The target is a Cupin 2 barrel domain protein.

Target sequence: MSYTKANYEDVDAVGGGLHFLRDELDCVELGFSVLEADPDWSGKPHDHAEQGHEEVYYLVSGEATLVVEDKELDLEPGDAVRVSPEDTRELRNGPEESTFVIAGAP

Starting nanobody, numbered sequentially along the chain: DVQLQASGGGSVQAGGSLRLSCVASQNVSIFSEVGWYRQVPGSQRERVALIYGGFAGAAGSVEGRFTISRDNAKNSIYLQMNNLKPEDSAVYYCRAINRGDYWGQGTQVTVSS

Structure prediction before any mutation:
């Protein structure tokens, strides 16, 4: 039996809000991060076609829009969106601070 | 089977700049995460900058002074370090992750007051 426990608040954020937990959890096949996004923050459009991993965005609190290709998906707490590796996505936070969980695999 | 070669370290006066380079033996676009870390003797390595997906950013302690970039055509990852301070003195390591976890050999940065 083997496990690793971590709290994202113990992980130094990069870029002011991204707590990347891969190292803290000793993950091999899974990326896992918590993003605390400032009001009106936007990520850059990107895809993972060359890396080949699927990604799930889960909104814990706040409100945001996830743009997948040409579709704008309005997110409320509890919403989860899976994005295929080849699809371009852009995360746009709303007027309040939001917290996301972002996971990807392999 | 992936090798990372770090270079660009050296000695500078406080307020100076350095640009670190990390050349990969394979195409850097295959990595889901690339980053720069630093280590002072007796301490754990700490992340100073990361590129992951649409996110590129630096740690709070160096925000506004350090910028990470990736040049896929040159299979290279860079760290531009501006307004250097004595507390930035450390060995700097580049790192790249896909299914494997790869580290460069390190390059020493020494900032004198």
């Amino acid at each position: 039996m083997s496990y690793t426990k971590a709290n994202y608040e113990d992980v130094d954020a990069v870029g002011g809000g991204l707590h990347f937990l891969r190292d803290e959890l000793d993950c091999v096949e899974l990326g896992f991060s918590v993003l605390e996004a400032d009001p009106d923050w936007s990520g850059k459009p990107h895809d993972h076609a060359e890396q080949g991993h699927e990604e799930v965005y889960y909104l814990v609190s706040g409100e945001a829009t996830l743009v997948v290709e040409d579709k704008e998906l309005d997110l409320e707490p509890g919403d989860a969106v899976r994005v295929s590796p080849e699809d371009t996505r852009e995360l746009r936070n709303g007027p309040e601070e939001s917290t996301f969980v972002i996971a990807g695999a392999p | 089977d992936v090798q990372l070669q770090a270079s660009g370290g050296g000695s500078v006066q406080a307020g100076g700049s350095l640009r670190l380079s990390c050349v990969a033996s394979q195409n850097v676009s295959i990595f889901s995460e690339v980053g720069w870390y630093r280590q002072v003797p007796g301490s754990q390595r700490e992340r100073v900058a990361l590129i992951y997906g649409g996110f590129a950013g630096a740690a709070g302690s160096v925000e506004g002074r350090f910028t990470i970039s990736r040049d896929n055509a040159k299979n290279s990852i860079y760290l531009q370090m501006n307004n250097l301070k004595p507390e930035d003195s450390a060995v700097y390591y580049c790192r790249a992750i896909n299914r494997g976890d790869y580290w460069g050999q390190g390059t020493q940065v020494t900032v004198s007051s």

All structures and binding effects here are computed rather than measured, and they may be mistaken.

The first variant combines Gly53→Asp and Gly57→Asp in the nanobody's CDR2. Gly53 only grazes the target's His46 and His48, as Gly57 does its Val14 and Gly15. The pair is predicted to diminish binding sharply. No reliable pose emerges, possibly because the loop has no room for two charged side chains.

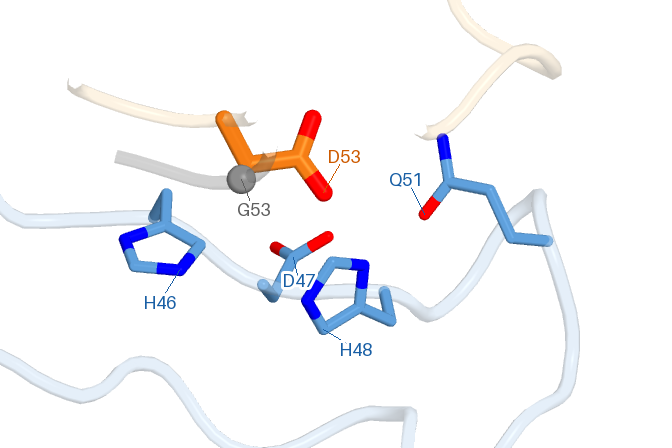
Gly53→Asp near target His46 and His48, with the old side chain gray, the new one orange and target residues blue. In every panel, a dashed line is a polar contact in that particular model; the discussion ignores those that don't recur across predictions.

Ser32→His alters a CDR1 residue that rests against the target's Gln51. This mutation is predicted to boost binding, and it becomes the running best. The histidine keeps Gln51 and also reaches the target's His53, against which the binder's Tyr52 now packs and forms a hydrogen bond. The larger ring probably fills space that serine leaves open.

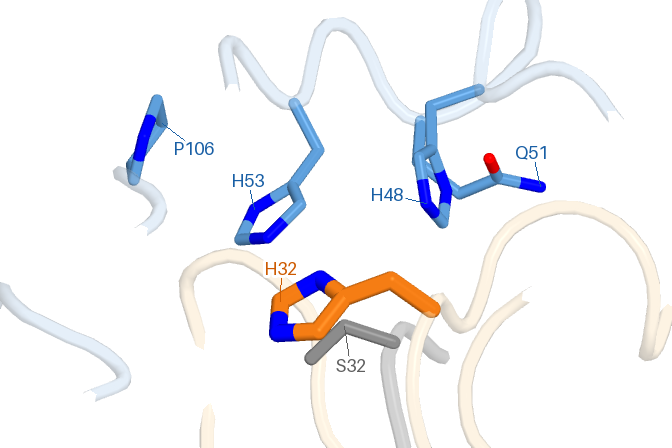
Ser32→His beside target Gln51 and His53.

Gly57→Tyr changes the CDR2 glycine that skims the target's Val14 and Gly15. The prediction is for greatly diminished binding. The complex has no dependable pose, which suggests that the loop needs glycine's small size or its unusual backbone freedom.

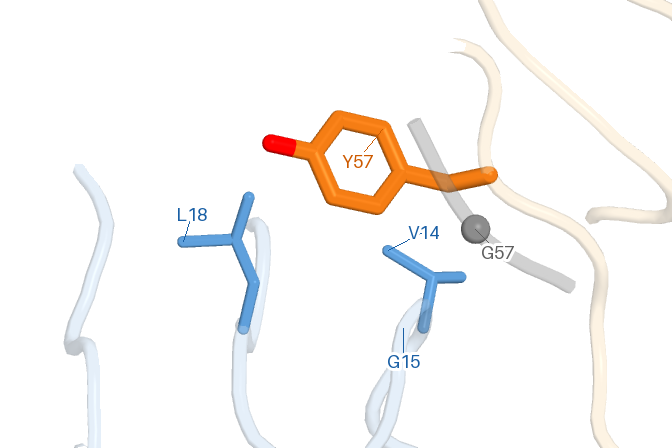
Gly57→Tyr near target Val14, Gly15 and Leu18.

Ser29→Gly in CDR1 comes with Gly54→Leu in CDR2. Ser29 hydrogen-bonds to the target's Glu50 and, through a backbone bond, to Gln51, while Gly54 makes backbone hydrogen bonds with target Lys44 and His46. Together the mutations are predicted to diminish binding. Gly29 keeps only the Gln51 bond, and Leu54 merely leans on His46. Lost hydrogen bonds at either site could be responsible.

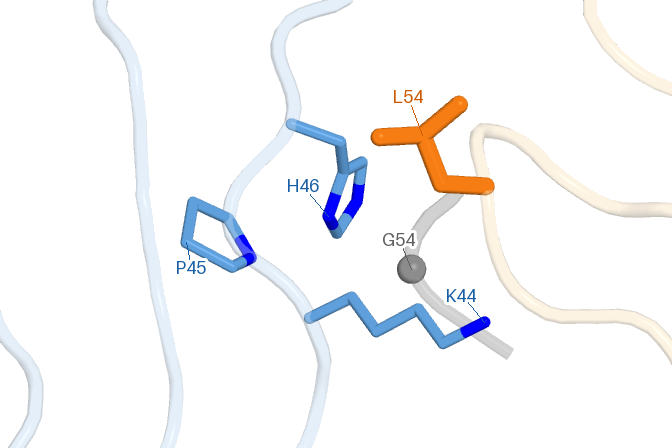
Gly54→Leu beside target Lys44 and His46.

The next variant pairs Phe55→Met with Ala58→Leu, both in CDR2. Phe55 lies against the target's Val14, Gly15 and Leu18, and Ala58 shares a backbone-to-backbone hydrogen bond with that same Gly15. Binding is predicted to diminish. Met55 shifts to target Leu18 and Trp41, while Leu58 loses the hydrogen bond and only brushes the target. The hold on the loop around Gly15 seems to loosen, though neither mutation can be blamed alone.

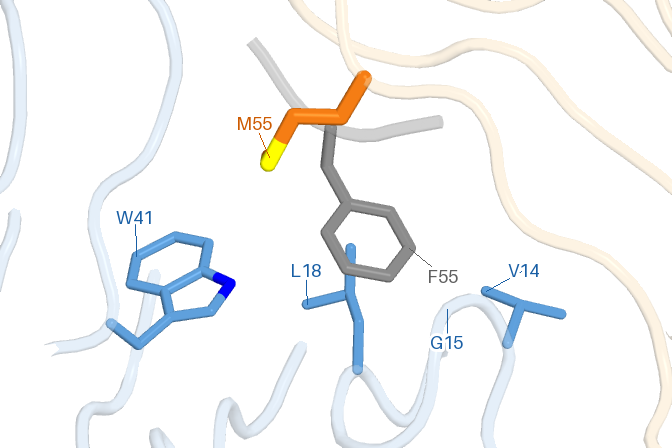
Phe55→Met among target Val14, Gly15, Leu18 and Trp41.

Tyr52→Gly removes a CDR2 side chain that packs against the target's Phe20 and His53 and hydrogen-bonds to His53 and Glu55. A steep drop in binding is predicted, and no credible pose remains. Tyrosine probably anchors the interface, with its ring supplying packing and its hydroxyl a polar link.

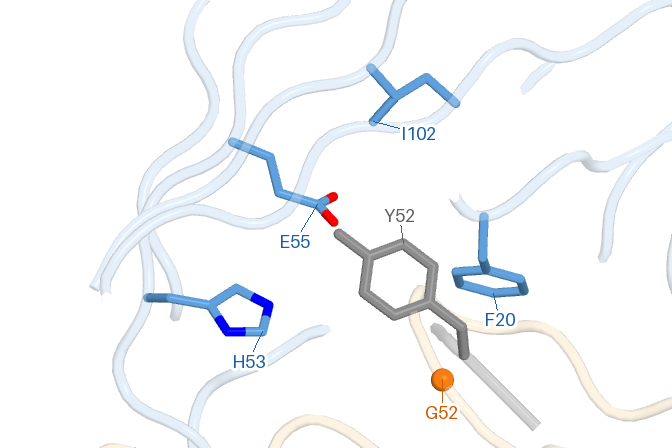
Tyr52→Gly with target Phe20, His53 and Glu55.

In CDR3, Arg95→Asn replaces a residue that forms a salt bridge with the target's Asp23 while lying near the like charge of its Arg22. The change is predicted to diminish binding. Short and neutral, asparagine makes no lasting contact with the target, so the salt bridge appears to be worth more than the nearby repulsion costs.

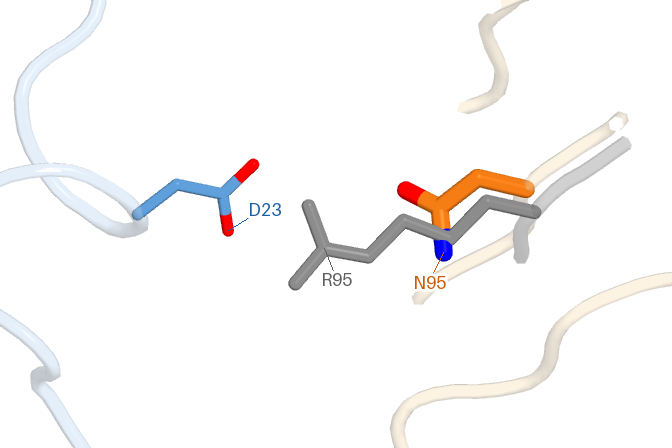
Arg95→Asn near target Asp23.

Phe55→Leu swaps the CDR2 ring that covers target Val14, Gly15 and Leu18 for a branched side chain. Predicted binding is essentially unchanged, and the running best keeps phenylalanine. Leu55 settles against the target's Leu18 and Trp41, so this greasy patch apparently does not require a ring. Methionine found the same partners, hinting that Ala58→Leu may have been the costlier half of that earlier pair.

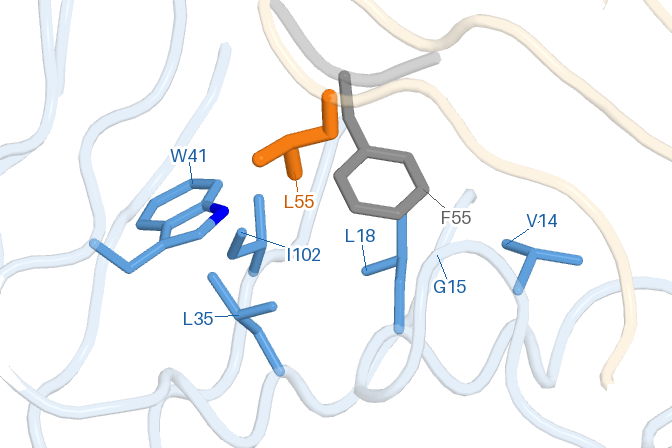
Phe55→Leu among target Val14, Gly15, Leu18 and Trp41.

Gly57→Ser puts a small polar side chain where CDR2 lightly touches the target's Val14 and Gly15. It is predicted to diminish binding severely, leaving no trustworthy pose. Since serine fares as poorly as tyrosine, the position may need a backbone shape that only glycine adopts easily, or have no spare room at all.

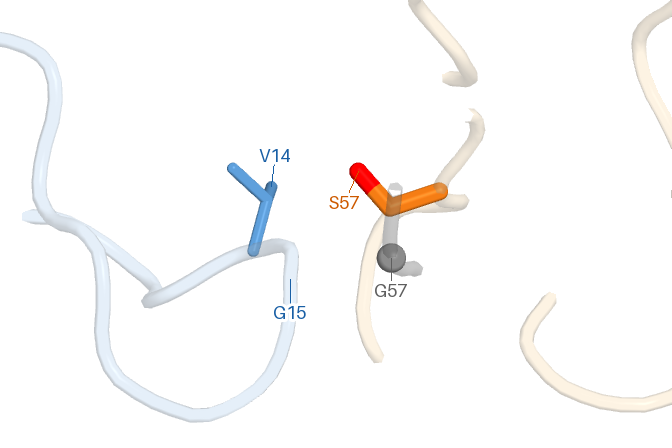
Gly57→Ser near target Val14 and Gly15.

With Tyr52→Arg, a long cation replaces the CDR2 ring that engages target Phe20, His53 and Glu55. Diminished binding is predicted. Arginine still packs against Phe20, which may be why it costs less than glycine. It loses both hydrogen bonds, however, and forms no salt bridge with Glu55 despite the complementary charge.

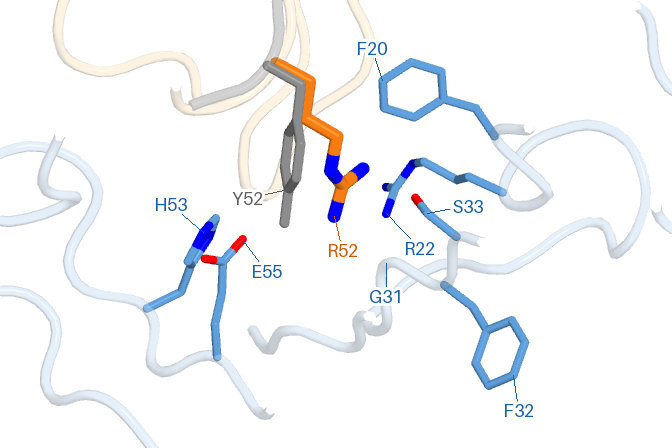
Tyr52→Arg with target Phe20, His53 and Glu55.

His32→Tyr enlarges the CDR1 ring that sits against the target's Gln51 and His53. The variant is predicted to bind about as well as the running best, so histidine stays. Tyrosine retains both contacts, adds packing on target Pro106 and hydrogen-bonds to target Arg22. Either ring seems to supply what matters here, and the extra contacts bring no evident gain.

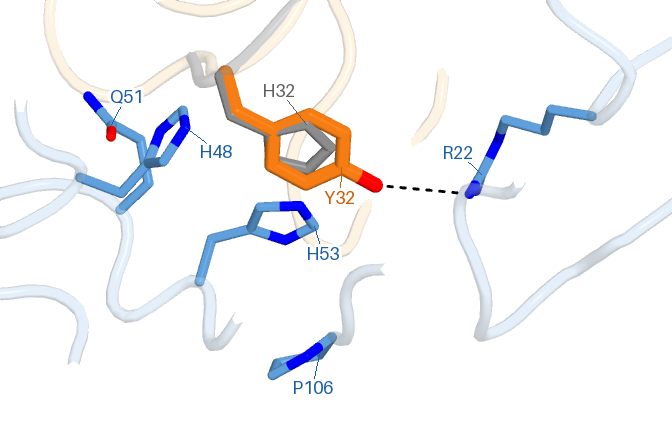
His32→Tyr among target Arg22, Gln51, His53 and Pro106.

Gly53→Thr in CDR2 is joined by Ile97→Glu in CDR3. The glycine barely reaches the target's His46 and His48, and the isoleucine packs along its Arg22. This combination is predicted to diminish binding greatly, and it yields no reliable pose. Threonine may crowd the loop, or glutamate may be a poor substitute for nonpolar packing even beside an arginine, but the two effects cannot be separated.

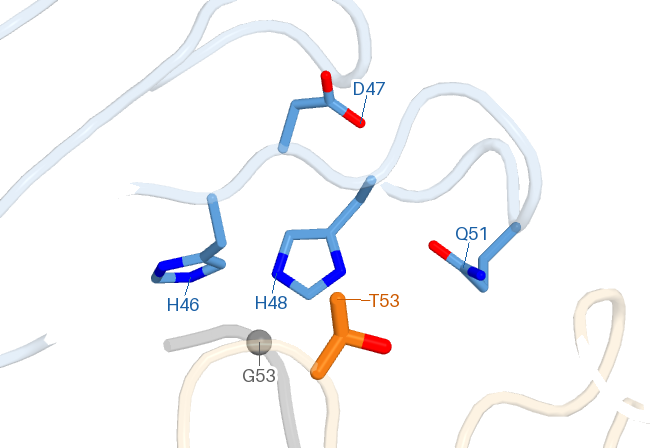
Gly53→Thr near target His46 and His48.

Arg95→Lys exchanges one cation for another at the CDR3 salt bridge to target Asp23, close to target Arg22. No appreciable change in binding is predicted, and arginine is retained. Lysine preserves the bridge, while the binder's Tyr37 gains contact with Asp23 and its Asp101 pairs with Arg22. Taken with the asparagine result, this suggests that a long, positive side chain is what counts.

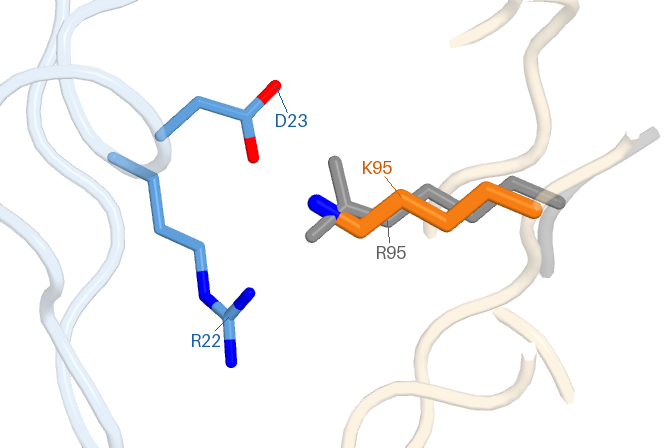
Arg95→Lys with target Arg22 and Asp23.

Gly57→Ile places a branched hydrophobic group at the CDR2 position that grazes target Val14 and Gly15. Predicted binding falls sharply, with no convincing pose. Even a side chain chemically suited to valine is rejected, which again points to loop geometry as the constraint.

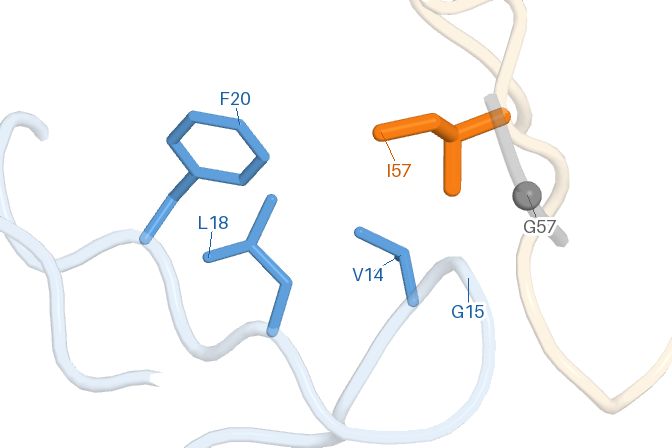
Gly57→Ile near target Val14, Gly15 and Phe20.

Val34→Ile in CDR1 accompanies Leu50→Ile in CDR2. Val34 has no persistent contact with the target, whereas Leu50 packs against its Val14 and Phe20. The pair is predicted to boost binding substantially and joins His32 in the running best. Ile34 still stays clear of the target and Ile50 keeps the same partners, so the contacts do not explain the gain. Better packing within the nanobody or a snugger fit on the target is possible, and neither mutation can claim the credit alone.

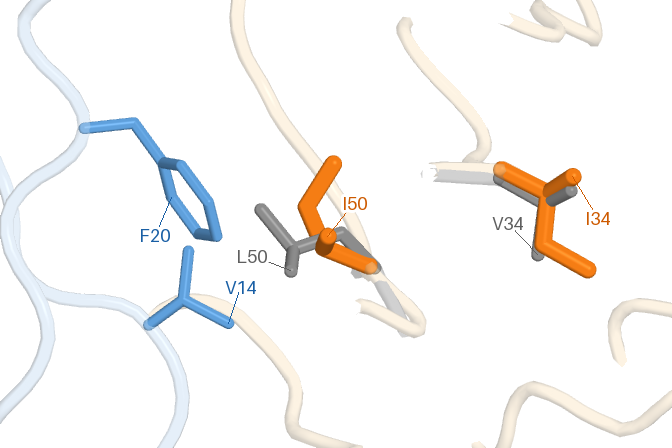
Leu50→Ile and Val34→Ile, with target Val14 and Phe20.

Ile97→Leu moves the branch point of the CDR3 side chain lying along the target's Arg22. Binding is predicted to hold steady, and the running best keeps isoleucine. Leucine makes the same contact, so the exact shape of this nonpolar group seems to matter little.

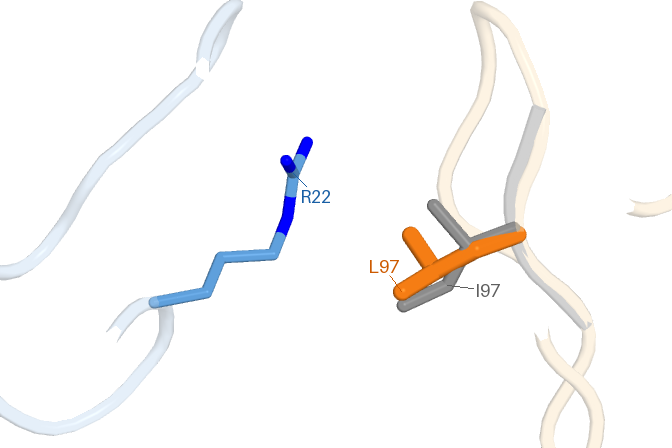
Ile97→Leu beside target Arg22.

Phe31→Arg replaces a CDR1 ring that has only glancing contact with the target's Gln51. The mutation is predicted to diminish binding drastically, and no dependable pose is found. So slight a contact cannot account for this, and the phenylalanine may instead support the shape of its own loop.

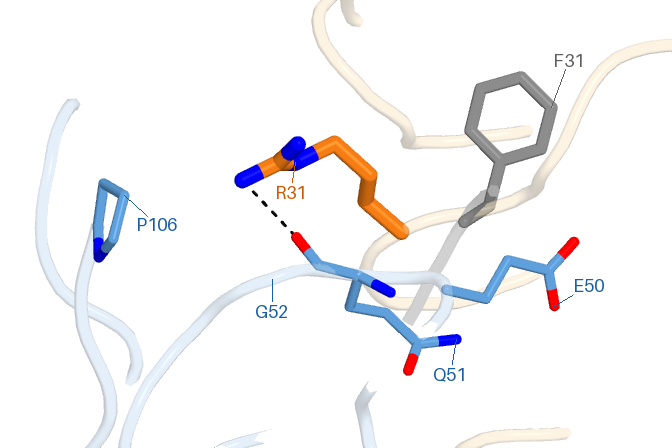
Phe31→Arg near target Glu50 and Gln51.

The best design overall carries Ser32→His, Val34→Ile and Leu50→Ile. It is predicted to bind much better than the starting nanobody, although its modelled interface is only moderately certain.

Final sequence: DVQLQASGGGSVQAGGSLRLSCVASQNVSIFHEIGWYRQVPGSQRERVAIIYGGFAGAAGSVEGRFTISRDNAKNSIYLQMNNLKPEDSAVYYCRAINRGDYWGQGTQVTVSS

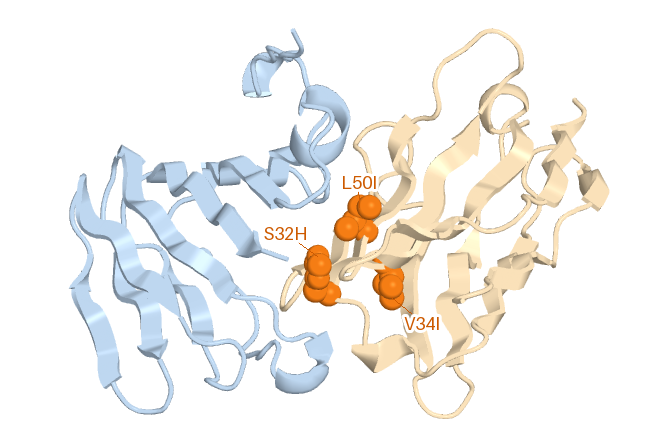
The whole final complex, with the target pale blue, the binder pale orange and side chains that differ from the start as orange spheres.

For this target, the predictions favor nonpolar cover over its Val14, Leu18 and Phe20. The binder supplies this with isoleucine at 50, best alongside isoleucine at 34, and with phenylalanine or leucine at 55. Tyrosine is preferred at 52, where it both packs on target Phe20 and hydrogen-bonds to His53 and Glu55. Position 32 suits a histidine or tyrosine ring against target Gln51 and His53. Around the target's Asp23 and Arg22, the predictions favor arginine or lysine at 95 and isoleucine or leucine at 97. The binder's framework Arg47, never varied, adds salt bridges to target Asp23 and Glu24.

The changes to avoid are any side chain at the binder's Gly57, arginine in place of Phe31, loss of the Tyr52 ring and loss of the charge at 95. Ser29, Gly53, Gly54 and Ala58 are also safest left alone, though each was changed only as part of a pair. Light contact with the target is no sign that a position is free to change, since some of the largest predicted losses come from residues that hardly touch it.